The target is a BAH domain-containing protein from the Chryseobacterium group, or possibly one domain of it: MKNITLDFIKGILYTYADLNTPDSNLSYKYEIIEMELEKDESIFLENQFQLPEECLFTIEDINFEEFQKSLNNWFFKNGEISNLQIDERREDNYIELFFNNLNDLIYIKNIKTVEFSYANEAYYELGIYYEYFFIEGDKNKYLVYFKYED

The starting design is a 68-residue minibinder: QQILVNKVRELKVELKALEVKDDEARRNGAPYAEQKYWATKVSETAGWIRGYLAFLDFAGQDTTELKQ

Co-folded model of the target and the binder:
Amino acid sequence: MKNITLDFIKGILYTYADLNTPDSNLSYKYEIIEMELEKDESIFLENQFQLPEECLFTIEDINFEEFQKSLNNWFFKNGEISNLQIDERREDNYIELFFNNLNDLIYIKNIKTVEFSYANEAYYELGIYYEYFFIEGDKNKYLVYFKYED
Amino acid sequence: QQILVNKVRELKVELKALEVKDDEARRNGAPYAEQKYWATKVSETAGWIRGYLAFLDFAGQDTTELKQ
């Protein structure tokens, strides 16, 4: 069995984003970014995407099942991979395996989602469709995001 | 499916080119940030190759040749 590393997790994310991207000028981008445990999540998010002051958001806990539903959607439902009509049990098993591998690597303590409140609908850097998560591990925190963008 | 196999081969070619850059930066004593940049590119590209191979395995393709 190959060792699970952060770069392998990134490789899986890049693969699924690439395979889900349609033949168009729009694309999927899936990322995991390591950050220090002590780093303030709101500040990190604002700096990472240079969010304007008008971009309001909250950061809220979610359970692991909700996160796994989001993973399933971004891997198998939202993009071109949905056209392959993969058996749903195989999809569910793969997501469980991916999540367990991630947990074995980082020892997940909690997962949070970012909920954007927005007077203007189009802050370009966030994407057309997106989800942003913070995952706290035992030694580091991680920003994990999925987006469909121009 | 041949498109996916071609992507793996392209990434392998890119990986070899990045490994040359990484090796040159270390041999020439380039600044730490430059050495880290190339090392990171090598590691991420290798991870992407593993990701595609894992997907091809999941999809039931024979990946024996590509893993060499």

The site is mostly helical. One stretch of the target presents Asp7, Phe8, Lys10, Tyr14, Thr15, Tyr16, Asp18 and Leu19, a second contributes Arg90 and Tyr94, and loops add Asn3 and Ile86. The binder lays its second helix along this surface, using Ser43, Glu44, Trp48, Arg50, Tyr52, Phe55 and Phe58, with help from Leu4 on its first helix. All structures and binding outcomes here are computed predictions, not measurements.

Phe58Tyr leaves the design a weaker binder in the prediction. In the starting design, Phe58 sits among the target's Phe76, Ile86, Arg90 and Tyr94 and makes a backbone hydrogen bond to Arg90. The tyrosine variant cannot be placed on the target with confidence, so it has no contacts to compare. Since tyrosine adds only a hydroxyl, these largely nonpolar surroundings may lack either the room or a partner for it. The starting design remains the running best.

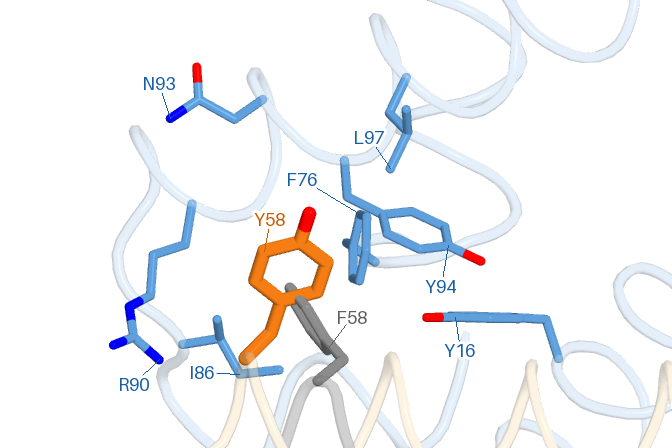
Phe58Tyr, with the old side chain in gray, the new one in orange, and target residues Tyr16, Phe76, Ile86, Arg90, Asn93, Tyr94 and Leu97 in blue. Only one of the repeated predictions is pictured each time, with dashes for its possible hydrogen bonds; some don't hold up in repeat predictions, and the text doesn't count them.

A change is made earlier in the same helix: Ser43Lys. The predicted outcome for binding is essentially no change. Serine hydrogen-bonds to the target's Asp7, whereas lysine only grazes it and forms no salt bridge despite its opposite charge. The binder's Glu44 also loses its close like-charge approach to Asp7, so a small loss and a small relief may cancel. Serine stays.

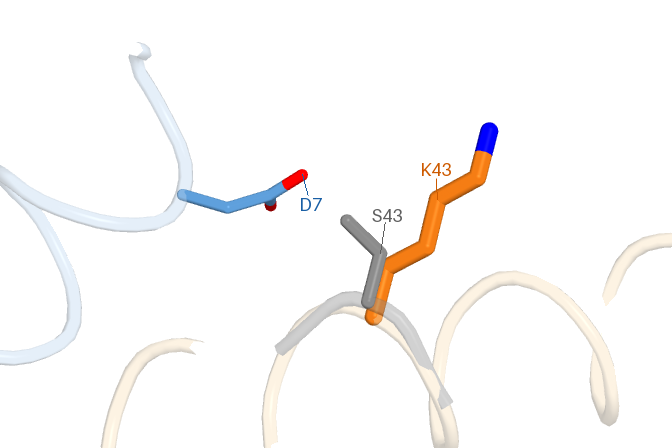
Ser43Lys, shown with the target's Asp7.

With Tyr52Arg, the binder is predicted to grip the target far better. Tyrosine lies against the target's Thr15, Asp18 and Leu19, with a backbone hydrogen bond to Thr15 and another hydrogen bond to Asp18. Arginine instead rests on Tyr14 and forms a salt bridge with Asp18, and a long cationic side chain is a natural match for an aromatic ring next to a carboxylate.

The pose shifts too. The binder's Leu4 now meets target Thr15, while Glu44 packs against target Asp7 and Trp48 hydrogen-bonds to it. In exchange, Ser43 loses its bond to Asp7, Glu44 its salt bridge to target Lys10, and Phe58 its contact with target Phe76. The gain probably reflects both the new charge pair and this reseating. The variant becomes the running best.

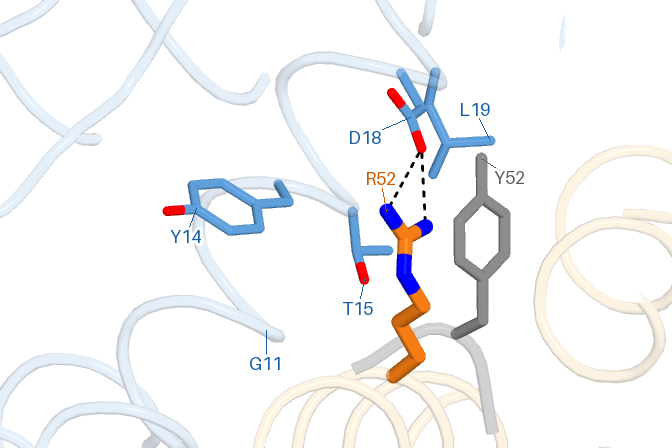
Tyr52Arg, shown with target residues Gly11, Tyr14, Thr15, Asp18 and Leu19.

In the Glu44Val variant, predicted recognition of the target is far poorer. Valine keeps glutamate's contact with the target's Asp7 and adds one with Tyr14, but the binder moves. Its Thr40 and Ser43 now engage Asp7, while Trp48 loses both its packing and its hydrogen bond there, and Leu4 leaves target Thr15. Removing an acid from beside another acid looks sensible, yet here it seems to cost the arrangement that came with Arg52. Glutamate is kept.

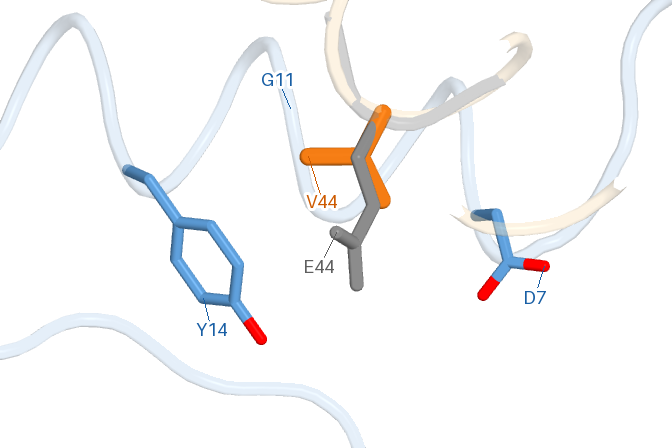
Glu44Val, with the old binder laid onto the new pose and target residues Asp7, Gly11 and Tyr14 drawn.

Ala54Gly leaves a binder that is expected to be far weaker. The alanine methyl, on the second helix, rests against the target's Phe8, and without it no reliable pose emerges. Glycine both removes that nonpolar contact and tends to destabilize a helix, and either effect could be responsible. The running best keeps alanine.

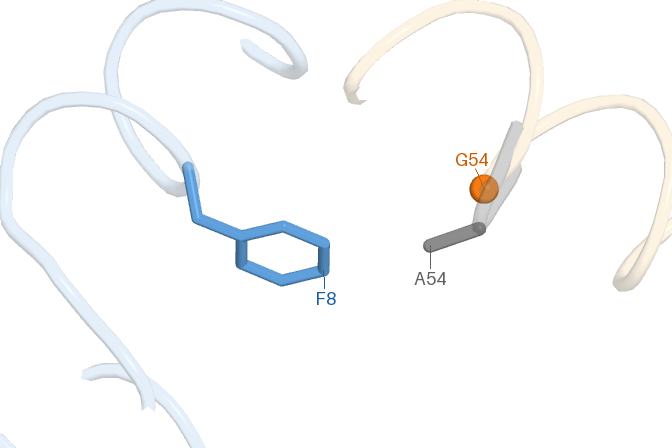
Ala54Gly, shown with the target's Phe8.

A change is made further along the helix: Ala59Val. The computed outcome is a large decline in binding. Alanine only brushes the target's Arg90 and Tyr94, and the valine variant yields no trustworthy complex. Such light contacts do not explain the loss, though a β-branched side chain may crowd its neighbors or suit the helix poorly. The substitution is dropped.

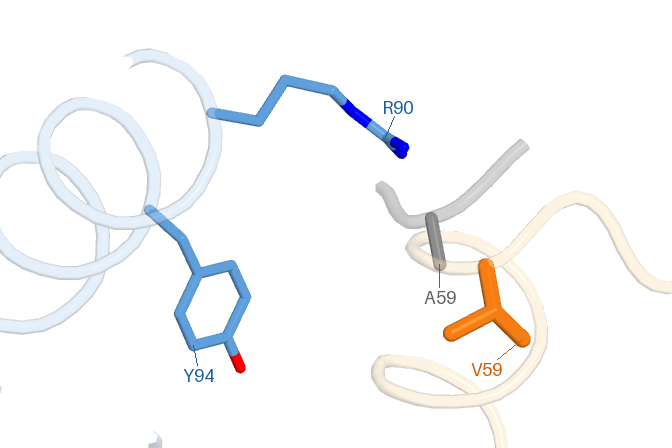
Ala59Val, shown with the target's Arg90 and Tyr94.

With Phe58Lys, the modelled binder grips the target far worse. In the running best, the phenyl ring lies against the target's Asn93, Tyr94 and Leu97, and the backbone hydrogen bond to Arg90 persists. With lysine, the binder's placement becomes uncertain. A flexible, charged chain is probably a poor replacement for a ring on this patch, especially near an arginine. Taken with the tyrosine result, this suggests that position 58 needs a wholly nonpolar side chain, and phenylalanine stays.

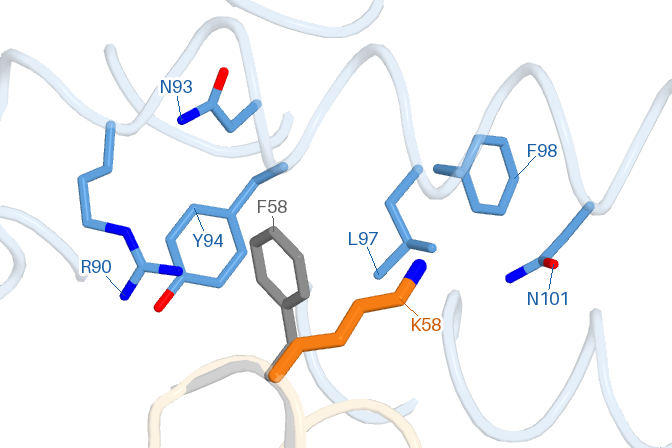
Phe58Lys laid onto the earlier design's pose, with target residues Arg90, Asn93, Tyr94, Leu97, Phe98 and Asn101.

In the Trp48Tyr variant, recognition is predicted to be poorer. Tryptophan, on the second helix, spans the target's Asp7 and Tyr14 and hydrogen-bonds to Asp7. Tyrosine touches both and reaches Lys10 as well, but makes no such bond. Its hydroxyl is presumably not positioned to stand in for the indole NH, and its ring offers less surface. Tryptophan is retained.

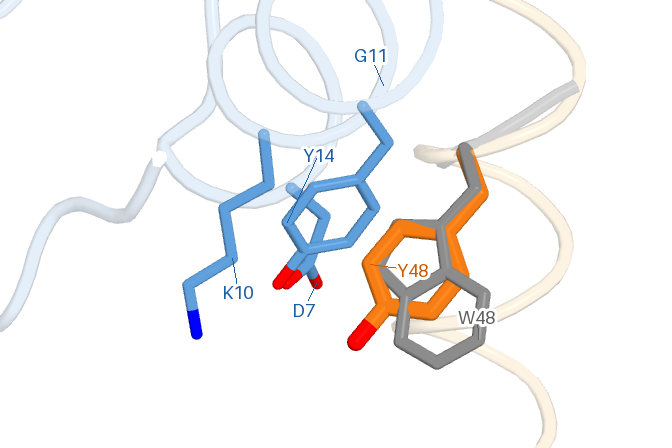
Trp48Tyr, shown with target residues Asp7, Lys10, Gly11 and Tyr14.

Leu4Ile leaves the design a stronger binder by prediction. In the current pose, this first-helix leucine contacts only the target's Thr15, whereas isoleucine contacts both Thr15 and Leu19. Elsewhere, the binder's Phe58 gains packing against target Arg90. The two side chains are isomers, so the benefit probably comes from shape, with a branch nearer the backbone fitting this surface more closely. Ile4 joins Arg52 in the running best.

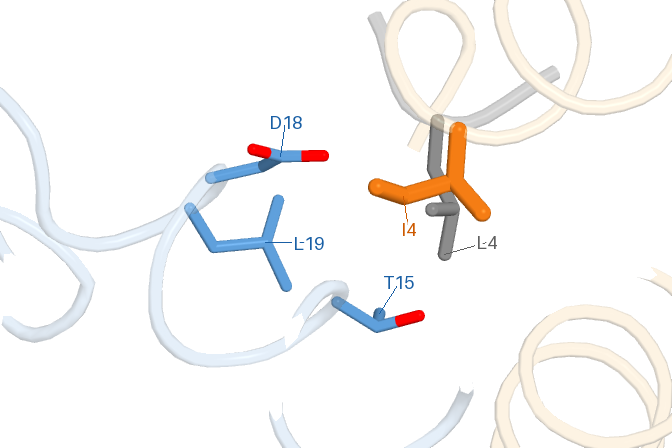
Leu4Ile, shown with target residues Thr15, Asp18 and Leu19.

Another change is made at that position: Ile4Trp. The outcome is a steep decline in predicted binding. Where isoleucine fits against the target's Thr15 and Leu19, tryptophan gives no dependable pose. The indole is likely too bulky for the space between the first helix and the target. Isoleucine is carried forward.

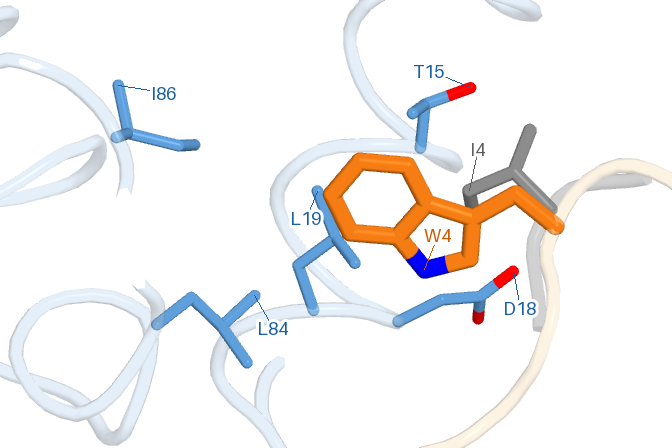
Ile4Trp laid onto the earlier design's pose, with target residues Thr15, Asp18, Leu19, Leu84 and Ile86.

With Arg50Thr, the binder is expected to grip the target worse. Arginine reaches from the second helix to the target's N-terminal loop, hydrogen-bonding to the backbone of Asn3 and to Thr5 while lying against Phe8. Threonine makes neither bond and scarcely reaches Phe8. Polarity alone seems insufficient without the length to span the gap, and Arg50 stays.

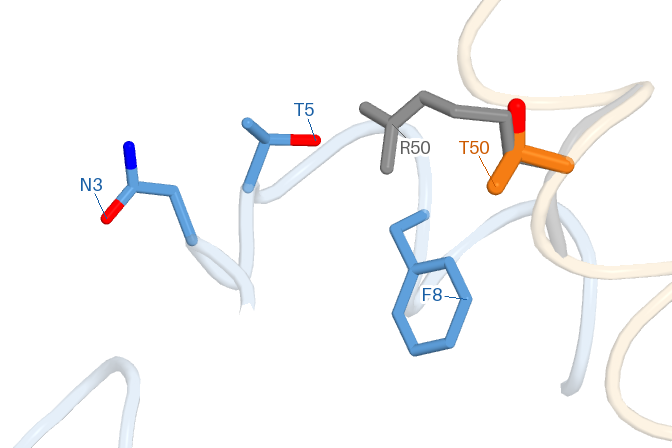
Arg50Thr, shown with target residues Asn3, Thr5 and Phe8.

In the Glu44Asn variant, computed recognition of the target is poorer. Asparagine preserves the packing against the target's Asp7 and removes the like-charge pairing, while the binder's Phe58 loses its packing on target Arg90. The local contacts do not account for the decline. Asparagine and valine are both shorter than glutamate and less favorable in a helix, which could explain why neither replaces it well. The running best is unchanged.

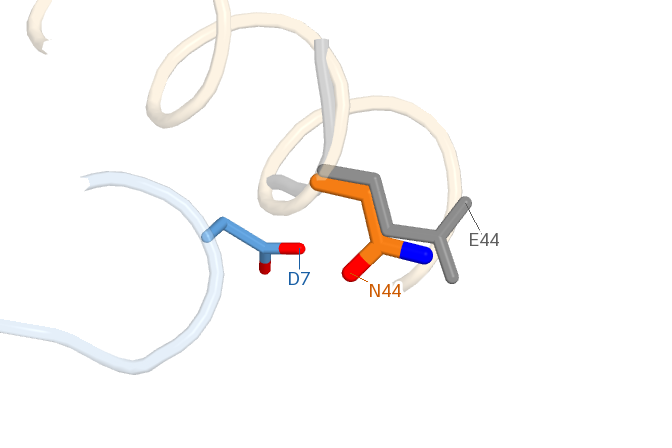
Glu44Asn, shown with the target's Asp7.

Gln1Met leaves the design a stronger predicted binder. Glutamine, in the loop at the binder's N-terminus, makes only glancing contact with the target's Ile86. Methionine settles against both Leu19 and Ile86, and the binder's Arg52 gains a hydrogen bond to target Thr15. A flexible nonpolar chain plausibly suits those two aliphatic residues better than an amide does, extending the patch that Ile4 already covers. Met1 enters the running best.

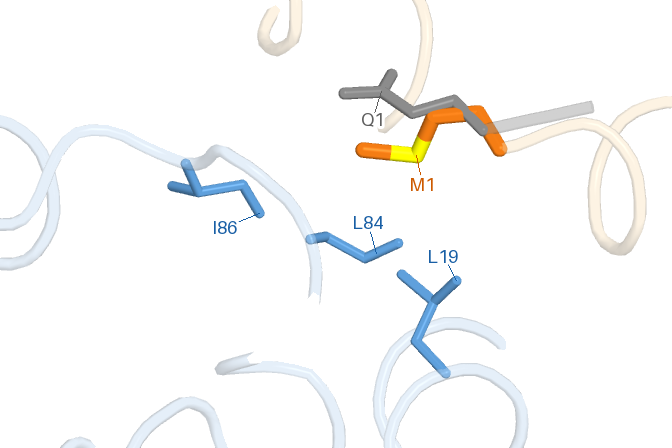
Gln1Met, shown with target residues Leu19, Leu84 and Ile86.

A change is made on the second helix: Trp48Phe. The modelled outcome for binding is a decline. Like tyrosine before it, phenylalanine contacts the target's Asp7, Lys10 and Tyr14 but lacks tryptophan's hydrogen bond to Asp7. With both smaller rings behaving alike, aromatic packing alone appears insufficient, although the value of the bond cannot be separated from that of the indole's size. Trp48 remains.

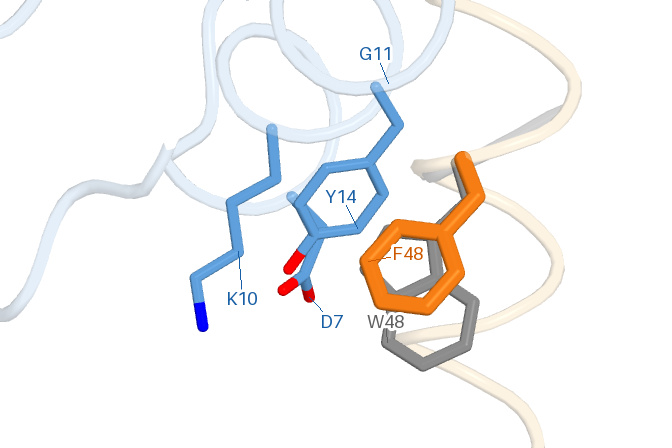
Trp48Phe, shown with target residues Asp7, Lys10, Gly11 and Tyr14.

With Arg52Tyr, which restores the starting residue, the binder is predicted to grip far worse. Tyrosine packs against the target's Tyr14 and Thr15 and makes a backbone hydrogen bond to Thr15, but offers Asp18 a hydrogen bond in place of the salt bridge. The pose shifts again: the binder's Ser43 regains target Asp7, and Phe58 returns to target Phe76 and Ile86. Meanwhile Met1, Ile4 and Glu44 lose their packing on the target's Ile86, Thr15 and Asp7, respectively. This partial return to the starting contacts suggests that residue 52 sets how the whole binder sits. Arginine is kept.

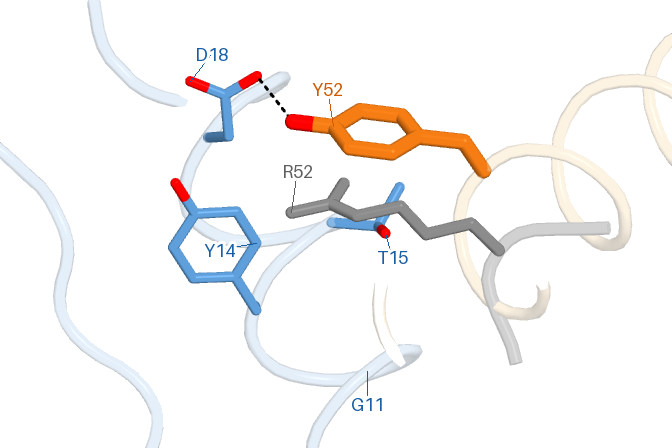
Arg52Tyr, shown with target residues Gly11, Tyr14, Thr15 and Asp18.

In the Ile4Val variant, predicted recognition is about the same. Valine still contacts the target's Thr15 and Leu19, and the binder's Arg52 loses its hydrogen bond to Thr15 at little apparent cost. The shared β-branch seems to matter more than isoleucine's extra carbon. With no clear gain, isoleucine stays.

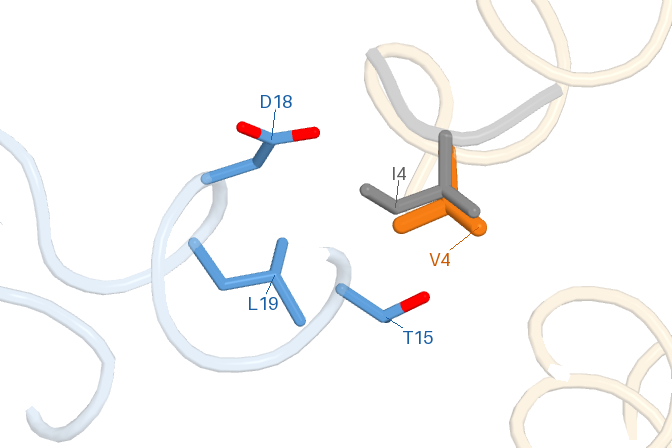
Ile4Val, shown with target residues Thr15, Asp18 and Leu19.

The best design overall carries Gln1Met, Leu4Ile and Tyr52Arg. It has a confidently modelled interface and is predicted to bind far better than the start: MQIIVNKVRELKVELKALEVKDDEARRNGAPYAEQKYWATKVSETAGWIRGRLAFLDFAGQDTTELKQ

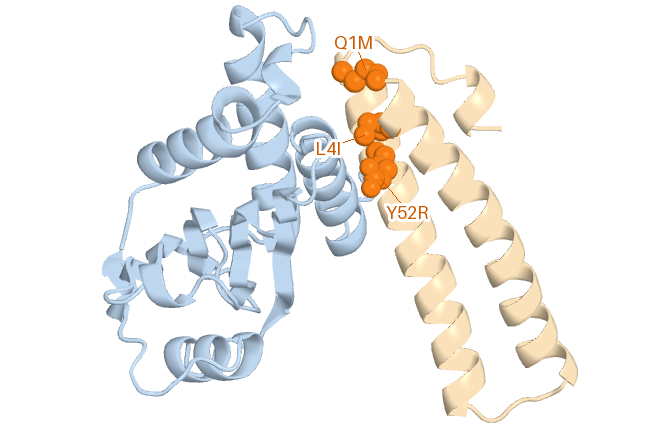
The whole final complex, with the target in pale blue, the binder in pale orange, and the side chains that differ from the start as orange spheres.

For this target, the predictions favor a helix whose long side chains both pack and make polar bonds. Binder position 52 is best served by arginine, lying on the target's Tyr14 and pairing with Asp18. Position 48 favors tryptophan, which covers target Tyr14 and bonds to Asp7, and position 50 favors arginine, which crosses target Phe8 to reach Asn3 and Thr5. Glutamate is preferred at 44 despite the neighboring target Asp7, while serine and lysine fared alike at 43 in the starting pose.

The nonpolar contacts call for a close fit. The predictions favor methionine at binder position 1 against the target's Leu19 and Ile86, isoleucine or valine at 4 against Thr15 and Leu19, alanine at 54 against Phe8, and phenylalanine at 58 against Arg90, Asn93, Tyr94 and Leu97. The binder's Phe55 covers target Thr15, Tyr16, Leu19 and Tyr94, although no variant tests it. The substitutions to avoid, by these predictions, are a bulky ring at 4, valine or asparagine at 44, smaller aromatics at 48, a short side chain at 50, tyrosine at 52, glycine at 54, a hydroxyl or positive charge at 58, and valine at 59.